An arginine on one strand of Protein ApaG offers a binder both a positive charge to pair with and a long side chain to lie against. From there the site runs across hydrophobic strand residues to an acidic loop. All structures and outcomes here are computed predictions, with nothing measured in an assay.

The target: MQHPTLHVDVHTHYLPHQSSPAQSQYRFAYTVRITNQGAQAAQIIARHWWIEDANNRTEQVRGLGIVGEQPLLEPGETYEYTSGCALQTPQGQMRGHYLCVTDEGDVFECAIAPFEFNTTAQDNVAEIHSPNQEARVLH

The starting design, an 88-residue minibinder: SLRKFRLKIAELEEQISLLIVQLKVFVKTLNRLADAIKAGDKEQAEYYYERAKRQIGSREEQVAKILEVAGEVLEAAAEAIASGGSLD

Computed backbone of the complex, before any changes:
């Protein structure tokens, strides 16, 4: 069974005007660009994130959709969105996956390799591939 | 804990959403089958019939998974009730 290859790029940047370092409040934006490089349409159903700060404290976030939508990506289409992340440290990382369904009803995960947040870098760019996604047949 | 309970609810919503999307794809395939039958296009009708069979063939296991997750939600609820709503 053939699955779409979703290519994911993530850019992060620090939001100093929305942060309060004296109160250990560091806010970041991350912009995700998802491109369907495969031959099948795929719908993004849900997201699951693990967010880890510099003190190894981990938080999970999961829910349906992305910013209230479950986009259907035709071959060649790109979907882009920006969201926020709050940390108690000036550095951290985020990883996870999107849960997706092909236009033939097959479920797969689009894995997102860890990407970094920090207050001292310019825009952080992580090129994230979801190559060799195995079909997960939900019986 | 309350956090664990909420995470399990989210998992149940994910599984239900998956099944809904898969059933909509199945219905779409059935409508294409009906169109092929109406057109007398036997080759296309056989193609969509076989596709529809593949699409529905594993749904018993998917329903079982939903019921398993629903049970886990209730277990997490019981733990949250016992802990007085602790967020850990």

The binder's first helix makes most of the contacts. Its Leu7, Ala10 and Glu11 rest against that arginine, target Arg62, and its Glu14 forms a salt bridge to it. Binder Leu18 and Val21 cover the hydrophobic stretch, while Val25 and, from the second helix, Arg51 reach the loop. Each trial mutates the working design, the best binder so far, and is compared with it.

## Trial 1: A10L, E61S

The A10L, E61S variant's predicted engagement with the target stays about level. Leu10 keeps alanine's contact with target Arg62 and reaches Gly63, and binder Glu14 gains a hydrogen bond to target His48. However, binder Leu7 and Glu11 stop packing on Arg62, so gains and losses may cancel. Position 61 makes no lasting contact either way. Neither mutation is kept.

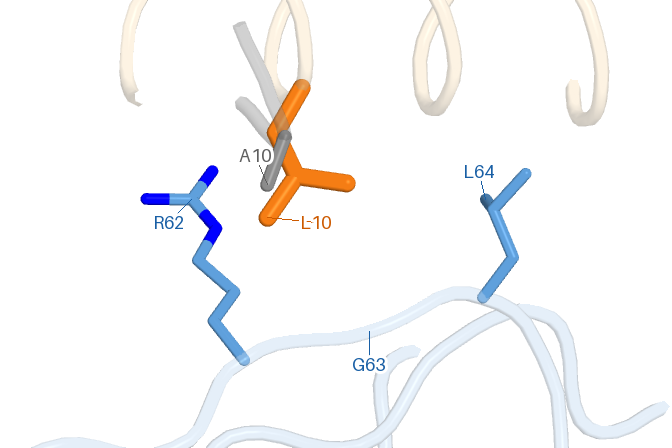
A10L beside target Arg62, Gly63 and Leu64, with the old side chain gray, the new one orange and target residues blue. In every panel, a dashed line is a polar contact in that particular model; a bond that most other predictions lack is treated as absent in the text.

## Trial 2: L18R, S58Y, E61Q

Together, L18R, S58Y and E61Q are predicted to destabilize the complex, and no reliable pose emerges. Of the three original residues, only Leu18 steadily touches the target, at Ile45, Leu99 and Val107. A charge on that hydrophobic patch is a plausible cause, though it is not tested alone.

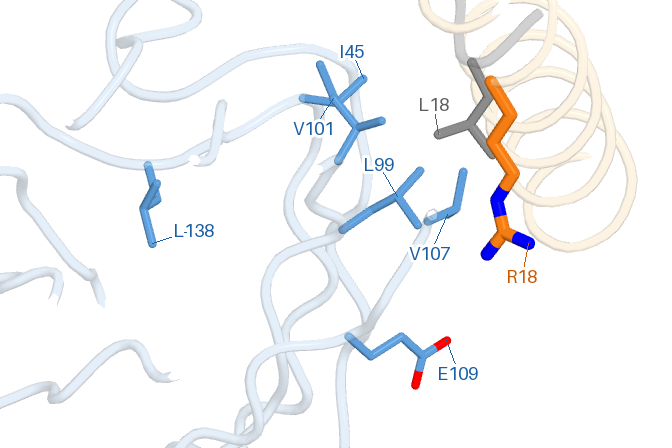
L18R with target Ile45, Leu99, Val101 and Val107.

## Trial 3: S17E, G57P

With S17E and G57P, the modelled complex strengthens. Ser17 only hydrogen-bonds to target Gln70. Glutamate keeps that bond and is long enough to lay its methylenes against target Ile45 and Leu64. Position 57 stays clear of the target, but proline could affect the second helix, so credit cannot be divided. Both mutations enter the working design.

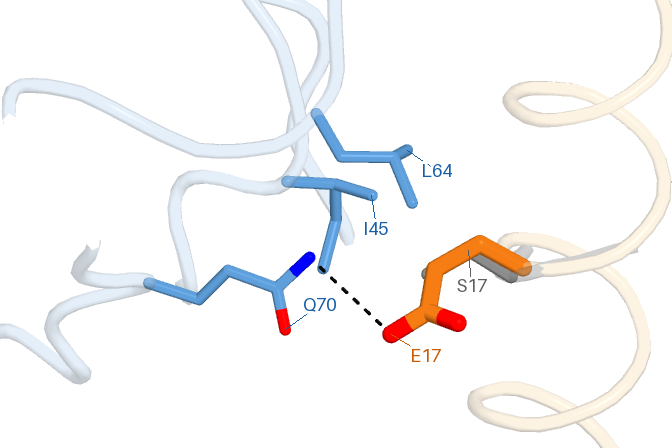
S17E with target Ile45, Leu64 and Gln70.

## Trial 4: E14L

If E14L is applied, predicted binding drops sharply. Glu14 packs on target Ala46 and pairs with Arg62, whereas the leucine variant has no dependable placement. Leucine supplies bulk without charge, so this single mutation suggests that the salt bridge helps anchor the helix. Glu14 stays.

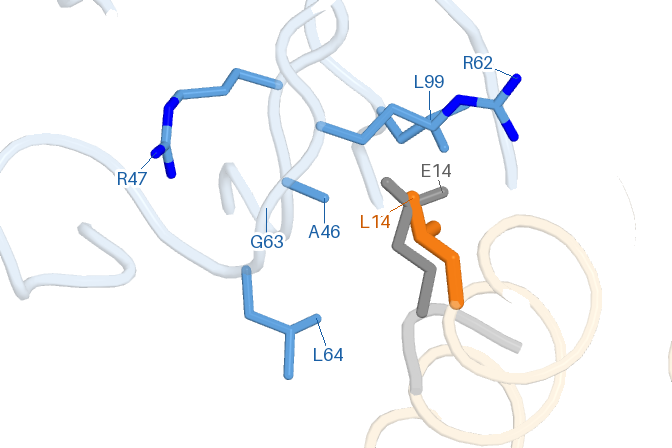
E14L with target Ala46, Arg62, Gly63 and Leu64.

## Trial 5: E11K, E17D, L18Y

E11K, E17D and L18Y signal a large loss of predicted affinity, leaving the binder's position uncertain. Lys11 would bring a like charge near target Arg62, Asp17 has less reach toward target Ile45 and Leu64, and Tyr18 may crowd the patch that leucine covers. Any could contribute, and none is kept.

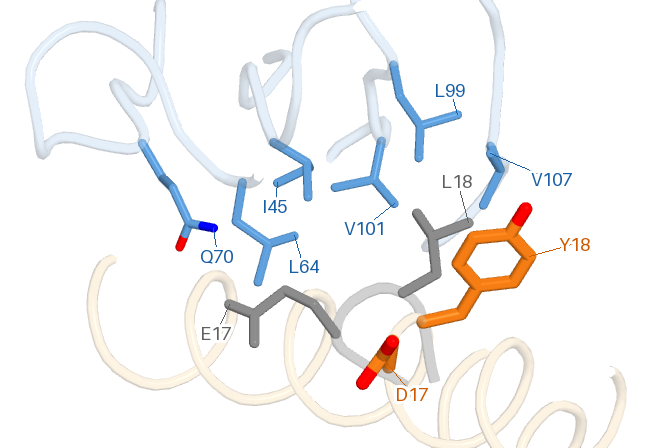
L18Y and E17D with target Ile45, Leu64, Gln70, Leu99 and Val107.

## Trial 6: E11N, E14R, E17Y

The E11N, E14R, E17Y variant's engagement likely fades a great deal, and it finds no convincing pose. Three glutamates leave the binding face at once. Arg14 would face target Arg62 with a like charge, which fits the earlier sensitivity of this position, although the other two mutations may add to the loss. All are dropped.

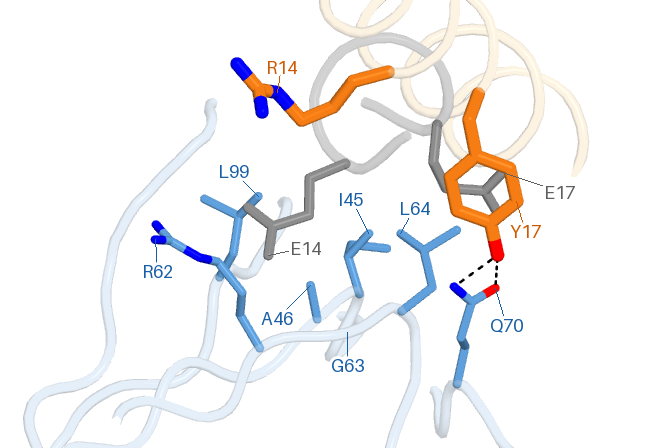
E17Y and E14R with target Ile45, Arg62, Leu64 and Gln70.

## Trial 7: A10S

A10S is computed to stabilize the complex. Serine lies against target Arg62 just as alanine does, and the differences appear elsewhere. Binder Glu14 now packs on target Gly63 and Leu64 and hydrogen-bonds to the Gly63 backbone, while binder Glu17 loses its bond to target Gln70. The helix may be seated a little differently. Ser10 is carried forward.

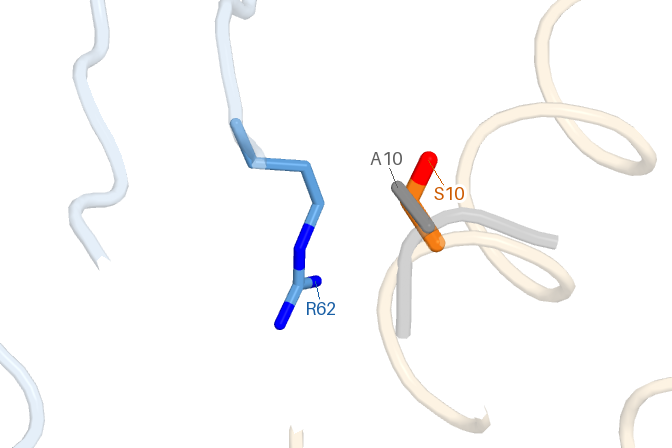
A10S beside target Arg62.

## Trial 8: V25F

Owing to V25F, the predicted complex weakens. Val25 touches target Glu104 and Gly105, and the ring goes to Val101 and Asp103 instead. Binder Glu17 regains its bond to target Gln70, but binder Glu11 loses a salt bridge to Arg62, Glu14 leaves Gly63, and Gln22 leaves Val107. In this setting the ring seems to be accommodated at the expense of contacts along the helix. Val25 stays.

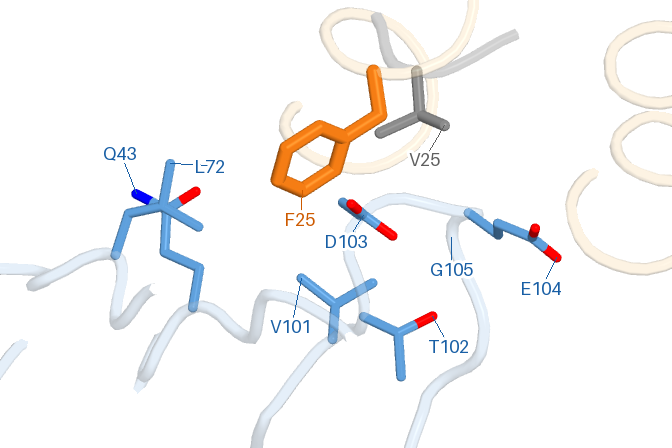
V25F with target Val101, Asp103, Glu104 and Gly105.

## Trial 9: L7K, L18H

If L7K and L18H are applied, binding is expected to fall steeply, and the pose becomes unreliable. Leu7 lies against target Gln60 and Arg62, where lysine could be repelled. His18 would put a polar ring on target Ile45, Leu99 and Val107. The two effects cannot be separated, and both mutations are discarded.

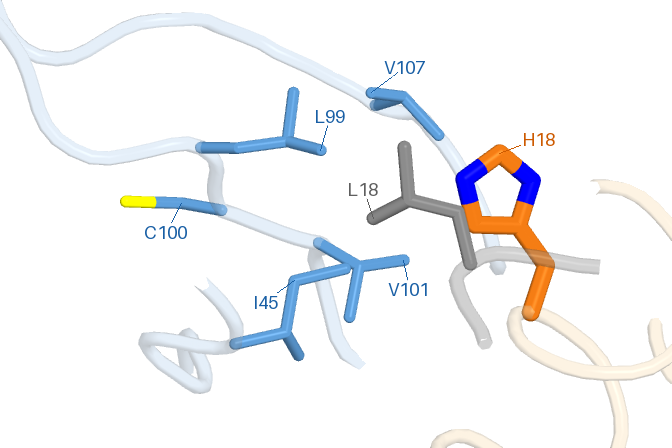
L18H with target Ile45, Leu99, Val101 and Val107.

## Trial 10: S10A, L18A, S58K

S10A, L18A and S58K point to a gain in predicted affinity. The restored Ala10 still touches target Arg62, and Ala18 keeps only target Val107 from leucine's patch. Where Ser58 merely grazes the target, Lys58 forms a salt bridge with Asp106, hydrogen-bonds to the Glu104 backbone and packs on Gly105.

Binder Arg59 lets go of the loop, but Arg51 bonds to the target's Asp103 backbone, Val25 reaches Asp103, and Glu17 recovers its bond to target Gln70. Lysine suits this acidic region, and a smaller residue 18 may let the helix settle, though neither is isolated. All three are kept.

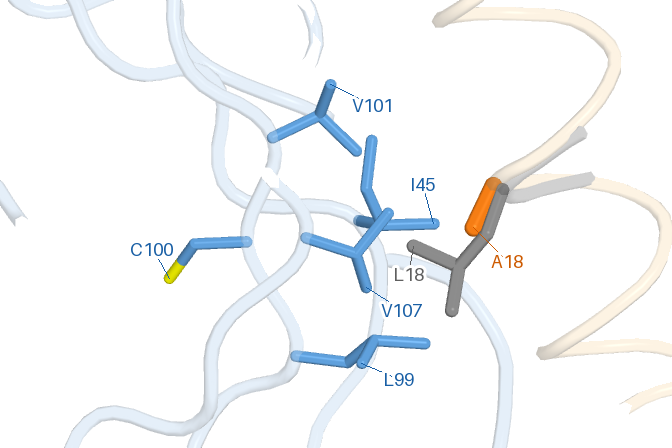
L18A with target Ile45, Leu99, Val101 and Val107.

## Trial 11: E11L, E13Y

The E11L, E13Y variant's engagement likely fades markedly. Leu11 still packs on target Arg62 but cannot make glutamate's salt bridge. Tyr13 touches target Leu64, as Glu13 does, and finds no new partner. The lost charge pair is the visible cost, though tyrosine may share responsibility. Neither is adopted.

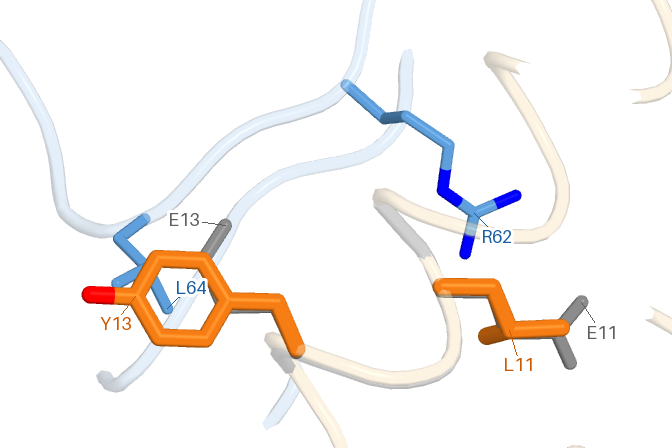
E11L and E13Y with target Arg62 and Leu64.

## Trial 12: L7D, V21Y, V25R

L7D, V21Y and V25R are predicted to destabilize the complex severely, with no trustworthy pose. Three nonpolar contacts change together: Leu7 on target Gln60 and Arg62, Val21 on Ile45 and Val101, and Val25 on Asp103 and Glu104. The new charges look complementary, but presumably cannot offset disturbed packing. The working design stands.

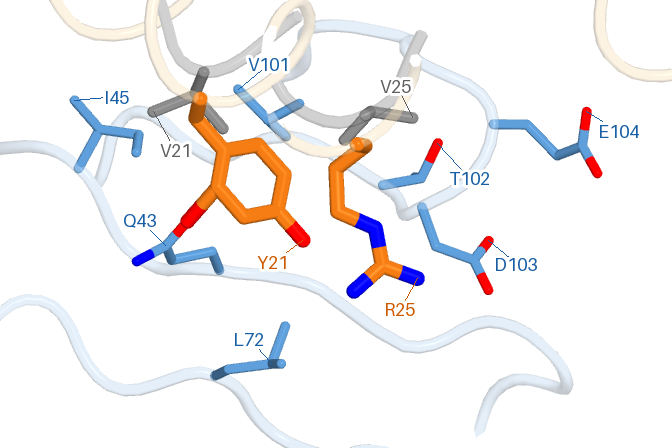
V21Y and V25R with target Ile45, Val101, Asp103 and Glu104.

## Trial 13: E14A, A18R

With E14A and A18R, the modelled complex weakens greatly and lacks a settled arrangement. Ala14 can make neither the salt bridge to target Arg62 nor the hydrogen bond to the Gly63 backbone. Arg18 would put a long, charged side chain by target Val107. Both echo earlier losses, and neither is kept.

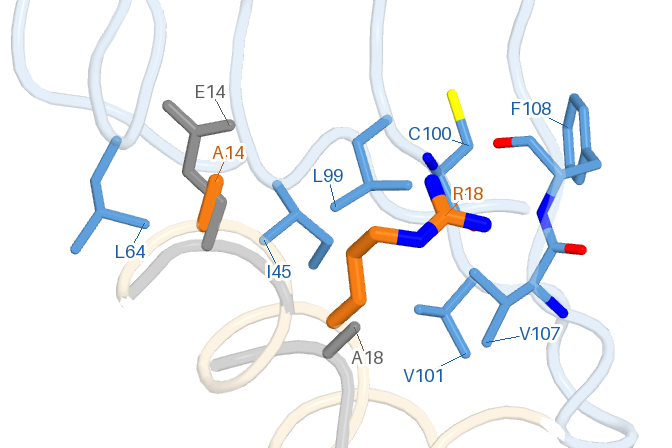
E14A and A18R laid onto the earlier design's pose, with target Ile45, Leu64, Leu99 and Val107.

## Trial 14: V25F

If V25F is applied to the present working design, predicted binding goes up. Valine touches only target Asp103 and Glu104, whereas the ring spreads across Gln43, Leu72, Val101, Thr102 and Asp103. Binder Val21 also reaches target Gln43.

The same mutation loses ground in trial 8, and the two backgrounds differ only at positions 10, 18 and 58. Those changes apparently let the ring settle in without costing contacts along the helix. Phe25 is carried forward.

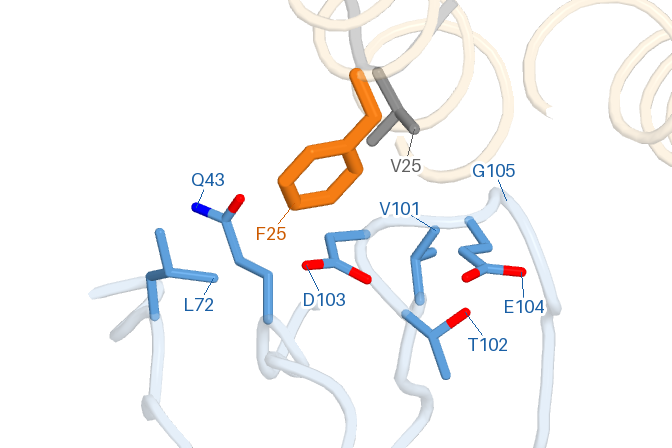
V25F with target Gln43, Leu72, Val101, Thr102 and Asp103.

## Trial 15: F25N

F25N signals a loss of predicted affinity. Asparagine hydrogen-bonds to the backbone of target Thr102 and still touches Asp103, but gives up Gln43, Leu72 and Val101. Binder Val21 loses target Gln43 too. The new bond seems a poor exchange for the ring's broad packing, so Phe25 stays.

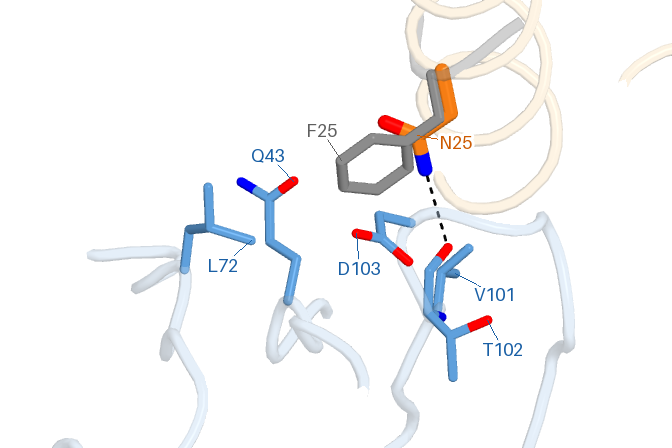
F25N with target Gln43, Leu72, Val101, Thr102 and Asp103.

## Trial 16: E14R, A18P, R54E

The E14R, A18P, R54E variant's engagement likely falls off sharply, with no clear placement on the target. Two salt bridges become like-charge pairs: binder position 14 with target Arg62, and binder position 54 with target Glu104. Pro18 may also distort the first helix. All three are set aside.

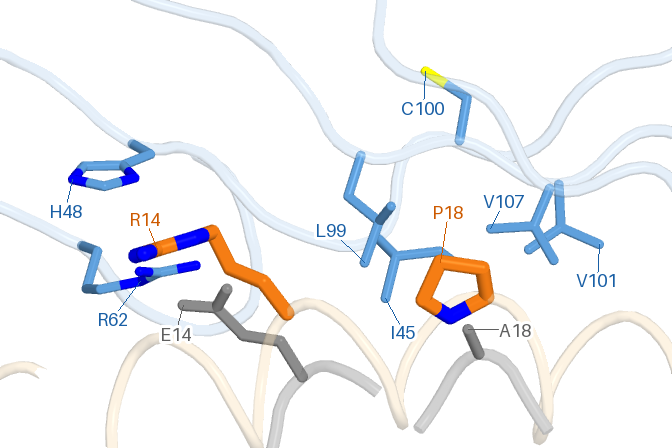
E14R and A18P laid onto the earlier design's pose, with target Ile45, Arg62, Leu99 and Val107.

## Trial 17: Q15F, Q22D, R51N

Q15F, Q22D and R51N are computed to destabilize the complex heavily, leaving its geometry in doubt. Gln15 only brushes target Leu99. Gln22, however, hydrogen-bonds to the target's Gly105 backbone, and Arg51 pairs with target Asp103 and Glu104. Adding an acid and removing a base beside this acidic loop probably both hurt. None is kept.

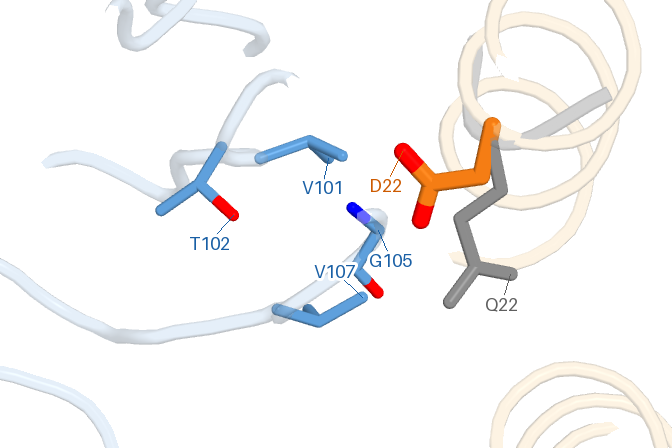
Q22D laid onto the earlier design's pose, with target Val101, Thr102, Gly105 and Val107.

## Trial 18: E13L, K58D, Q62K

Owing to E13L, K58D and Q62K, the predicted complex weakens drastically, and no firm pose remains. Binder Glu13 rests on target Leu64, and binder Gln62 hardly meets target Val107. The likeliest cause is Asp58, which would oppose target Asp106 where lysine pairs with it, but this is not isolated. The working design is unchanged.

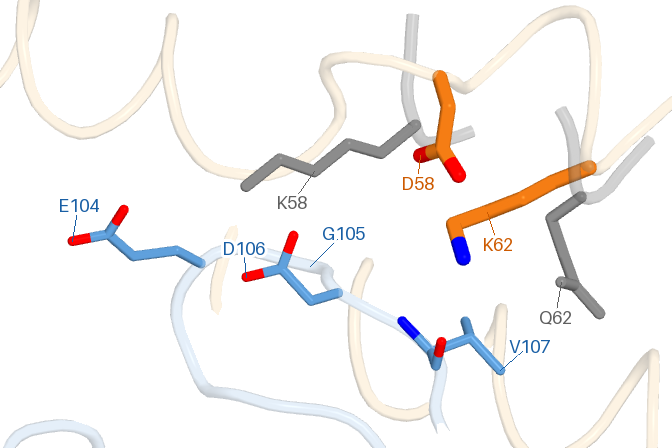
K58D and Q62K laid onto the earlier design's pose, with target Glu104, Gly105, Asp106 and Val107.

## Trial 19: E13Y, F25M

If E13Y and F25M are applied, binding is expected to go down. Tyr13 again touches only target Leu64. Met25 retains target Val101, Thr102 and Asp103 but misses Gln43 and Leu72, and binder Val21 also loses Gln43. Methionine appears to cover less than the ring does, though tyrosine may contribute to the loss. Neither is kept.

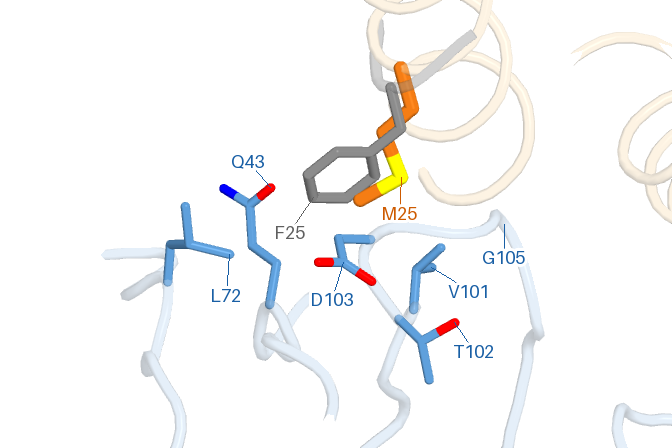
F25M with target Gln43, Leu72, Val101, Thr102 and Asp103.

## The final design

The best design comes from trial 14 and differs from the start by S17E, L18A, V25F, G57P and S58K. Its interface is modelled with confidence, and its predicted binding is far better than the starting design's.

Its sequence: SLRKFRLKIAELEEQIEALIVQLKFFVKTLNRLADAIKAGDKEQAEYYYERAKRQIPKREEQVAKILEVAGEVLEAAAEAIASGGSLD

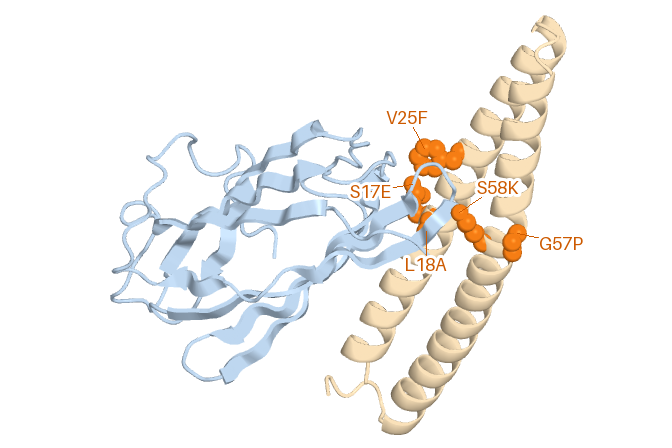
The whole final complex, with the target pale blue, the binder pale orange and side chains that differ from the start as orange spheres.

## What this target wants

The predictions favor acidic residues facing target Arg62. Binder Glu14 has the clearest support, since every variant replacing it fares far worse, and Glu11 adds a second salt bridge, with Leu7 and a small residue 10 alongside. At the other end they favor basic residues: binder Arg51, Arg54 and Lys58 against target Asp103, Glu104 and Asp106, with binder Gln22 bonding to the loop's backbone.

In between, the favored binder has Glu17 reaching target Ile45, Leu64 and Gln70, and compact nonpolar residues at 18 and 21. Phenylalanine at 25 helps near target Leu72 and Val101, but only in the background carrying Ala10, Ala18 and Lys58.

The predictions argue against like charges at either end, large polar or charged side chains at 18, and trading a salt bridge for hydrophobic bulk. Most of these cautions rest on combined mutations, so they are less certain than the preference for Glu14.